Mutating a minibinder against a Nocardia DUF6968 family protein

The binder covers a mixed surface on its target, a DUF6968 family protein from Nocardia: a strand, a neighbouring helix bearing both hydrophobic and charged side chains, some nearby loops and the C-terminal tail. The binder is a helical chain of 63 residues that meets this surface mainly with its first two helices.

Target sequence: MLADGERVVCEMLVGPNPEEDRSADGDEGTSVGDWKHPVIARRELRKGEGPVIVSIGLPYQPHQDEPHTWFCPFMIEGLDKLVDQYSGGVDAVQALELGMKMIGDVLAFYNKDGAITWDGHPDLGFPRH

Starting binder: QSLSERREEYEGQNILRMIKNLVKIGVDNEEVLEFYKEIMSKGFSYSDKVKKELEKLYKELEQ

Structure prediction before any mutation:
């Protein structure tokens, strides 16, 4: 048996590389319309006069030979800067679950003043860490 | 390694990545540090590797 901690670390180290390729500073015009991930869920929030759009993409395996490594991409548009990020999990369901917790925490960070609402309500409907 | 241990490792890596992303997109270090401290107060368990990365990030944020 391999040292499981080292194997898990290696899988996680390989995983962040796609993030670096998509986060170039010059891509402020990037939006869900140019996003390479199929969108599986979307929520429209409001901040003042403009929308804040949460898009959740189809979970995928970054490496087909690693059955317990899944990423769930997500994007948040309408904040000061584009959030284009992903969660990791042992399967697609867990990556999705943990991705929603990341979304919830990022939105809470941006919503300290309560200016972001969902249908006029301050509860944005995402789980939190 | 159990699936529960793998979940915990992913949760820690996700938290680390989330906080690092705020720095990358230009959120002020003082605001990121407040967020960092709020997350740390929740008492999650982190692997030794993730703990070291979080400590490194904390020191960078204090600068």
């Amino acid at each position: 048996m391999l040292a499981d901690g080292e194997r898990v670390v290696c899988e996680m180290l390989v995983g962040p590389n796609p993030e670096e390729d998509r986060s170039a500073d010059g891509d402020e015009g990037t939006s869900v319309g140019d996003w390479k991930h199929p969108v599986i869920a979307r929520r429209e929030l409001r901040k003042g006069e403009g929308p804040v759009i949460v898009s959740i993409g189809l979970p995928y395996q970054p490496h087909q030979d690693e059955p317990h490594t899944w990423f769930c991409p997500f994007m948040i548009e309408g904040l000061d800067k584009l959030v284009d990020q992903y969660s990791g999990g042992v399967d697609a369901v867990q990556a999705l679950e943990l991705g929603m917790k990341m979304i919830g925490d990022v939105l809470a960070f941006y919503n300290k003043d309560g200016a972001i609402t969902w249908d006029g309500h301050p509860d944005l409907g995402f789980p939190r860490h | 390694q159990s699936l529960s241990e793998r979940r915990e490792e992913y949760e820690g890596q996700n938290i680390l990545r989330m906080i690092k992303n705020l720095v990358k997109i230009g959120v002020d270090n003082e605001e990121v540090l407040e967020f960092y401290k709020e997350i740390m107060s929740k008492g999650f368990s982190y692997s030794d590797k993730v703990k070291k990365e979080l400590e490194k990030l904390y020191k960078e944020l204090e600068q």

Nothing here is measured in a lab; the structures and the effects of mutations are all computed. Each mutant is made from the working design, the best so far, and its mutations are carried forward only if it outperforms that design.

The first mutant combines M18W and L22I in the binder's first helix. M18 lies against M102, D105 and V106 of the target helix, and L22 against target F109. The mutant is predicted to bind far less readily. W18 reaches target V83, Q85 and Y110 but leaves D105, I22 only grazes F109, and the binder shifts. The bulky ring may displace the helix, or the β-branched isoleucine may fit poorly; the pair does not tell us which.

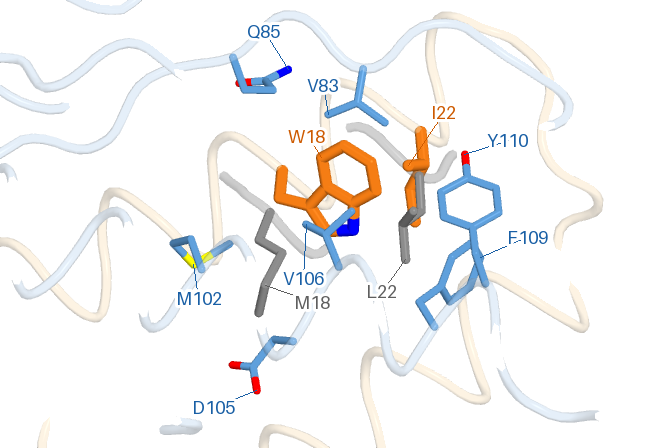
M18W and L22I beside target M102, V106 and F109, with old side chains gray, new ones orange and target residues blue. Dashes in these pictures mark polar contacts in a single prediction; a bond that most other predictions lack is treated as absent in the text.

R17M replaces a first-helix arginine that rests on target Q85 and Y86 and hydrogen bonds to the Y86 backbone. The modelled hold is neither appreciably tighter nor looser, so R17 stays. The methionine touches target M12 and Y86, with a backbone hydrogen bond to Q85. Positive charge seems dispensable beside this strand.

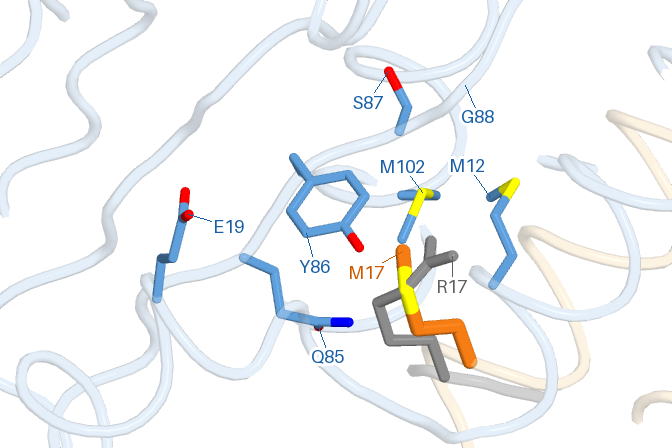
R17M with target M12, Q85 and Y86.

E11D shortens a first-helix glutamate that leans on target L98 and forms a salt bridge with target K101. The predicted outlook for binding is strongly negative. D11 merely brushes target L98 and H129, and the bridge is gone. Since the charge is unchanged, the likely problem is reach.

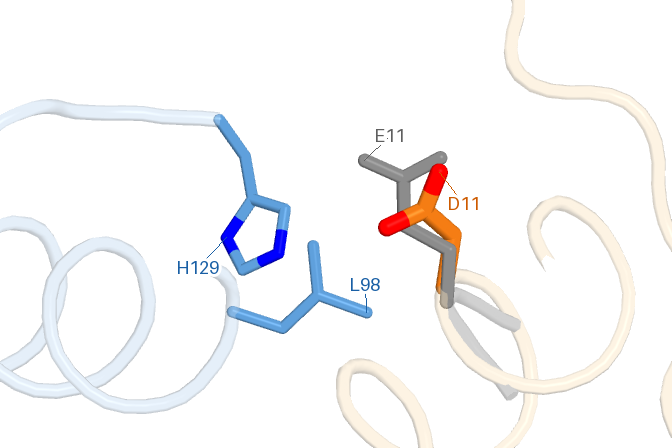
E11D near target L98 and H129, with the old binder laid onto the new pose.

The next mutant pairs E11D with K24R, further along the same helix. E11 again starts out bridged to target K101, while K24 just skims target E19. Affinity is estimated to be lower than that of the working design. D11 loses the bridge again, and R24 finds no lasting partner. The penalty is smaller than for E11D alone, which the contacts do not explain.

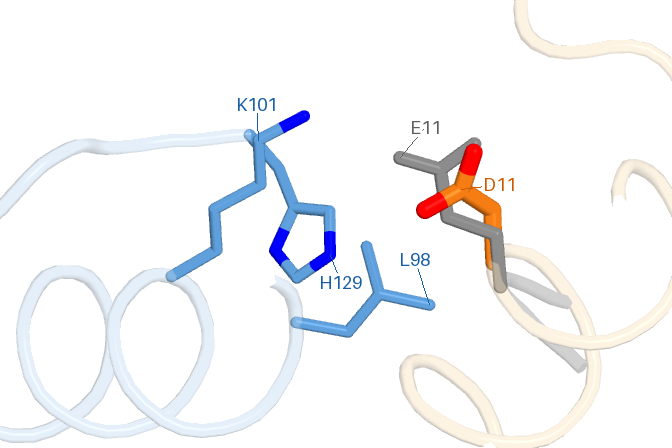
E11D with target L98, K101 and H129.

E38L and F44A alter the second helix and the loop after it, where E38 lightly touches target R128 and F44 sits against target H129. Predicted binding deteriorates. L38 finds target F109, A44 loses touch with the tail, and the binder moves, taking its L22 off F109. Losing the aromatic contact could be responsible, but so could the leucine drawing the helix into a new position.

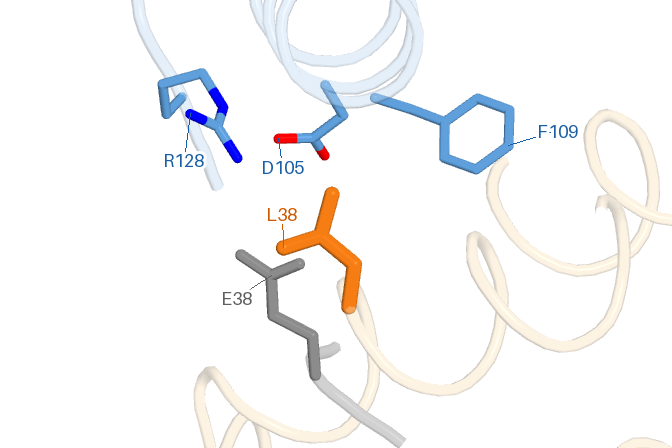
E38L with target D105, F109 and R128.

I39L changes a second-helix residue that only grazes target D105. Computed binding is higher, and this mutant becomes the working design. L39 is just as marginal against D105, so its contacts offer no explanation. Leucine generally suits a helix better than isoleucine does, and may help the binder's own packing.

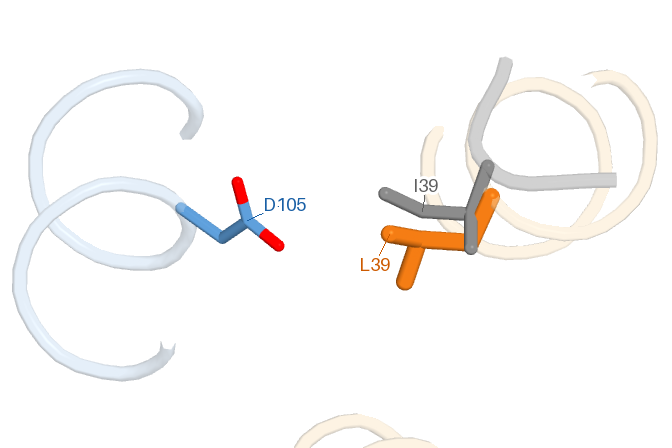
I39L beside target D105.

N21W puts a large aromatic in the first helix, where the asparagine touches and hydrogen bonds to target Q85. The binder is now expected to bind much less readily. W21 lies against target V83, Q85 and V106 without the hydrogen bond, and binder M18 leaves target M102 as the pose changes. The ring probably needs more room than this site offers.

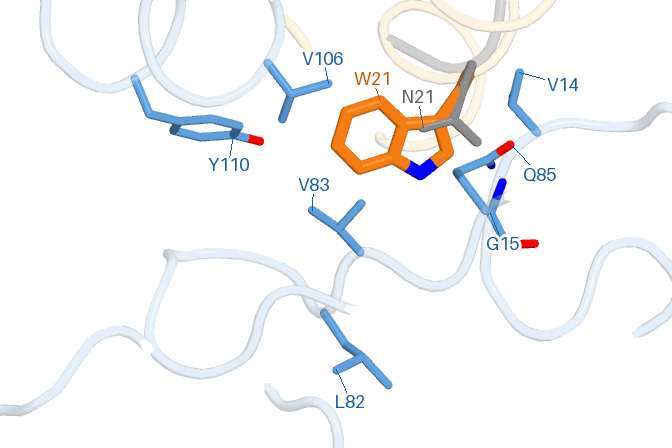
N21W among target V83, Q85 and V106, with the old binder laid onto the new pose.

Y10N removes a first-helix tyrosine that hydrogen bonds to target T69 and the H68 backbone while covering G88, G89 and V90. The predicted hold is about the same, and Y10 is retained. N10 keeps only target G88 and G89, the binder shifts, and its N21 loses the hydrogen bond to target Q85. The tyrosine apparently contributes less than its contacts suggest.

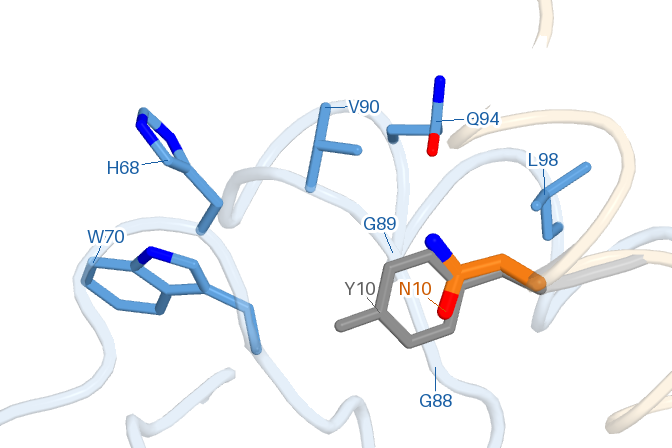
Y10N with target H68, G88, G89 and V90.

K42Q neutralises a second-helix lysine that lies against target H129 and hydrogen bonds to its backbone, but also sits near the like charge of target R128. The computed outlook is sharply negative. Q42 still touches H129 without the hydrogen bond, and the binder moves, gaining a salt bridge from its E31 to target K112. H129 ends the target chain, so attraction between the lysine and the terminal carboxylate may outweigh any repulsion from R128.

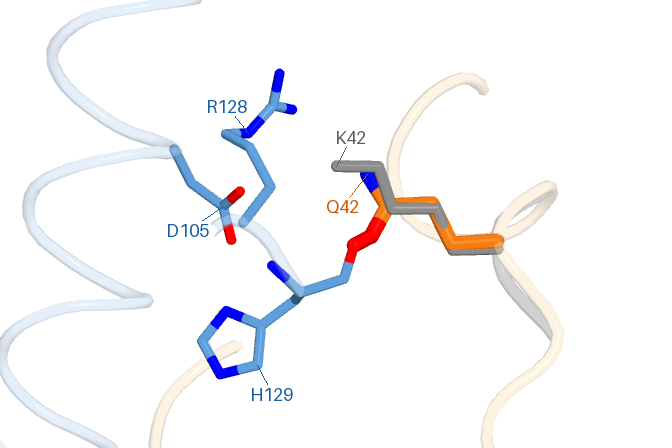
K42Q near target R128 and H129, with the old binder laid onto the new pose.

V32I enlarges a second-helix residue that has no consistent contact with the target. Estimated affinity falls below that of the working design. I32 also stays clear of the target, yet binder E11 loses its bridge to target K101 and binder I15 leaves target H129. The extra bulk may act indirectly, through the packing of the binder's helices.

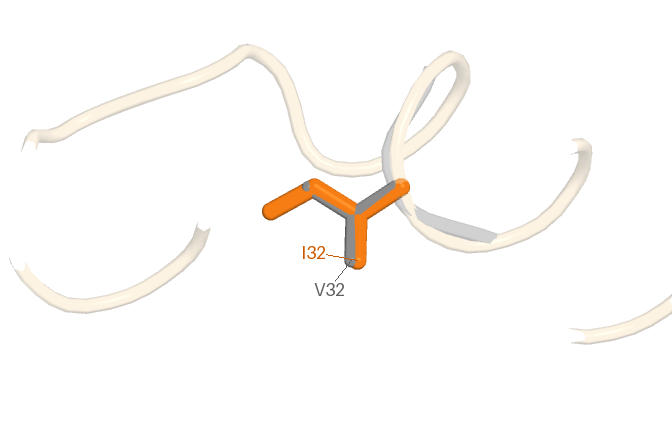
V32I with the old binder laid onto the new pose and no target residue close enough to draw.

R7N replaces an arginine early in the first helix that rests on target Q94 and pairs with E97, close to the positive K101. Binding is predicted to weaken. N7 hydrogen bonds to Q94, but the E97 salt bridge disappears, as does one that the working design makes between binder E38 and target R128. A short neutral amide seems a poor substitute for the charge pair.

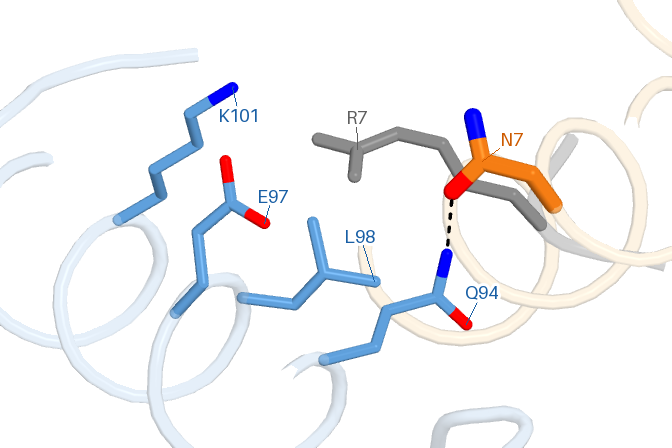
R7N with target Q94, E97 and K101.

I15L and E38P change residues facing the target's tail: I15 touches H129 from the first helix, and E38 bridges to R128 from the second. Modelled binding is far lower. Neither new residue keeps a target contact, the binder shifts, and its E11 parts from target K101. Proline is the natural suspect, since it removes the charge and interrupts helical hydrogen bonding, but neither mutation is tested alone.

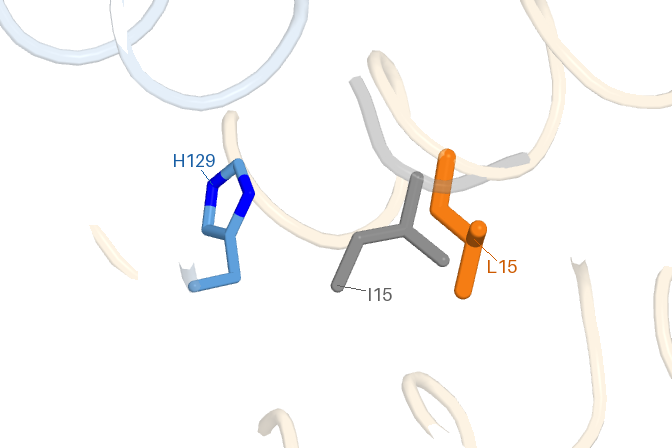
I15L beside target H129.

R6M and L22F lie toward opposite ends of the first helix. In the working design, R6 touches target H68 and L22 touches target F109. The mutant is predicted to bind more readily, so both mutations join I39L in the working design. M6 settles on target V90, and F22 spreads across target V106, F109 and Y110, although binder I15 comes off target H129. Each new side chain plausibly suits its hydrophobic patch, and the credit cannot be divided between them.

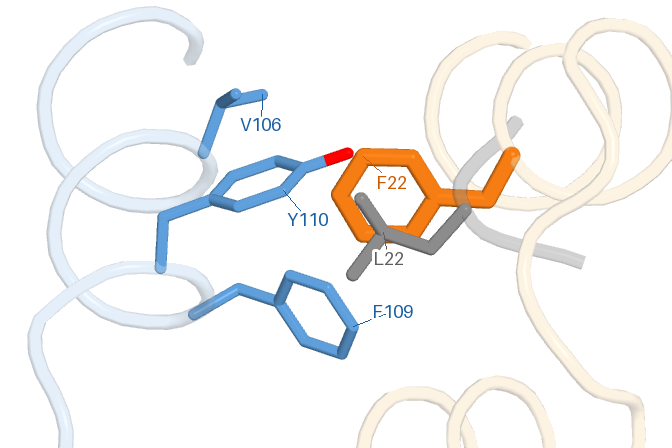
L22F against target V106, F109 and Y110.

K42Q now comes with F44Y. Both original residues lie against target H129, with K42 bonded to its backbone. The computed hold is much looser. Y44 makes its own hydrogen bond to that backbone, but Q42 hardly reaches the target, and binder F22 leaves target Y110 in the altered pose. Given the result for K42Q alone, the tyrosine probably cannot make up for the missing charge.

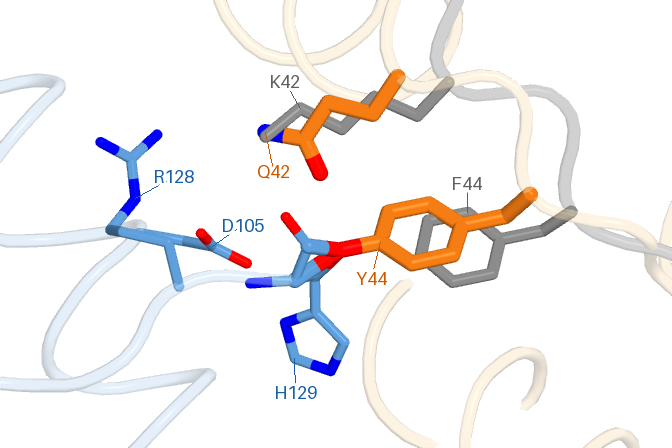
K42Q and F44Y with target D105, R128 and H129.

F35M swaps out a second-helix ring that sits on target D105 and F109. The predicted outlook is much poorer. M35 touches the same residues; elsewhere, binder N21 loses its hydrogen bond to target Q85 and binder I25 gains a backbone one to target K81. The local contacts do not explain the drop, though a flexible methionine may fill this space less well than a rigid ring.

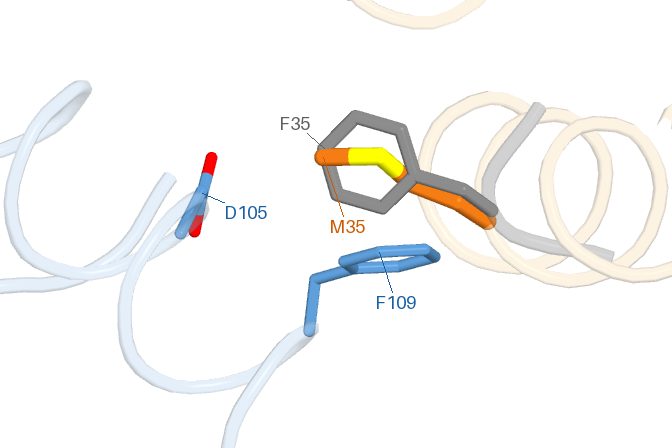
F35M against target D105 and F109.

V50L is in the third helix, where the valine makes no persistent target contact. Modelled binding deteriorates markedly. L50 makes none either, but binder N21 loses its hydrogen bond to target Q85. The cause is presumably indirect, perhaps crowding within the binder.

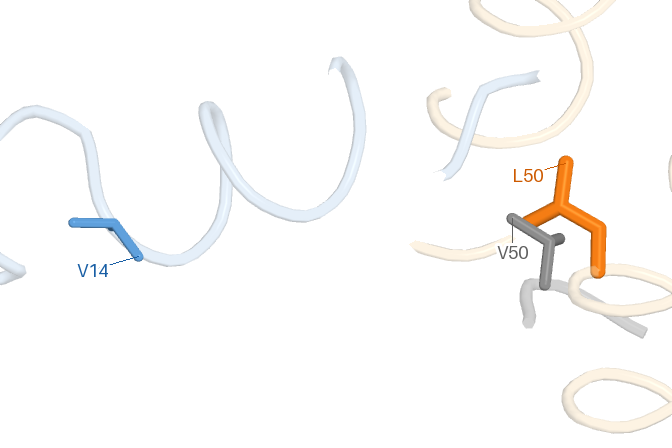
V50L with target V14.

N14T changes the middle of the first helix, where the asparagine sits between target S87 and M102 and hydrogen bonds to the G88 backbone. Predicted binding is far lower. T14 keeps these interactions, but the binder moves: its N-terminal end gains contacts, while its M18 leaves target D105, its V27 leaves target F109, and its N21 loses the bond to target Q85. The shorter, branched threonine may satisfy G88 only by repositioning the helix.

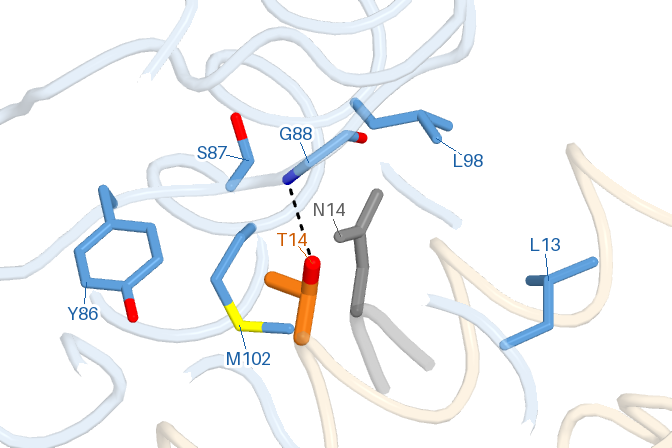
N14T with target S87, G88 and M102.

The best design overall carries R6M, L22F and I39L. It is predicted to bind far better than the starting binder, and its interface is modelled with confidence.

Final binder: QSLSEMREEYEGQNILRMIKNFVKIGVDNEEVLEFYKELMSKGFSYSDKVKKELEKLYKELEQ

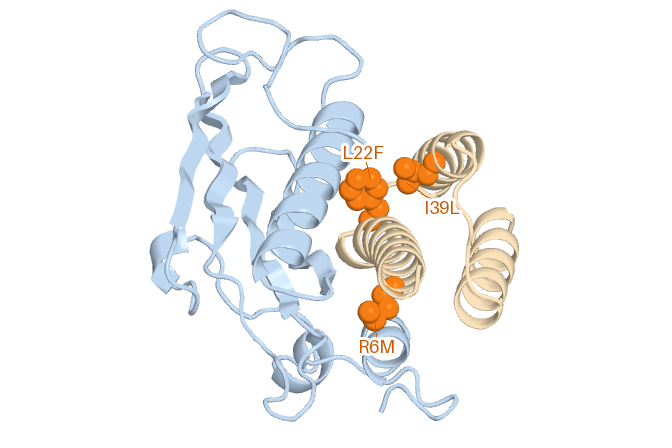
The final complex, with the target pale blue, the binder pale orange and the side chains from R6M, L22F and I39L as orange spheres.

On this target, the predictions favor hydrophobic cover for the helix face from M102 to Y110, supplied by binder M18, an aromatic F35, and F22, whose benefit is seen only together with M6 against target V90. They favor asparagines at binder positions 14 and 21, hydrogen bonding to G88 and Q85 of the target strand. Around these they favor long charged side chains: binder R7 for target E97, binder E11 for target K101, and binder K42 for the target's terminal H129. Binder E38 and F44 also seem worth keeping against the tail, though they are changed only in pairs. Binder positions 10 and 17 tolerate the substitutions tried, and position 39 prefers leucine to isoleucine.

The predictions argue against shortening the binder's E11, neutralising R7 or K42, putting threonine at 14, or enlarging V32 or V50 away from the interface. They also disfavor tryptophan at 21 and, on the weaker evidence of paired mutations, tryptophan at 18 and proline at 38.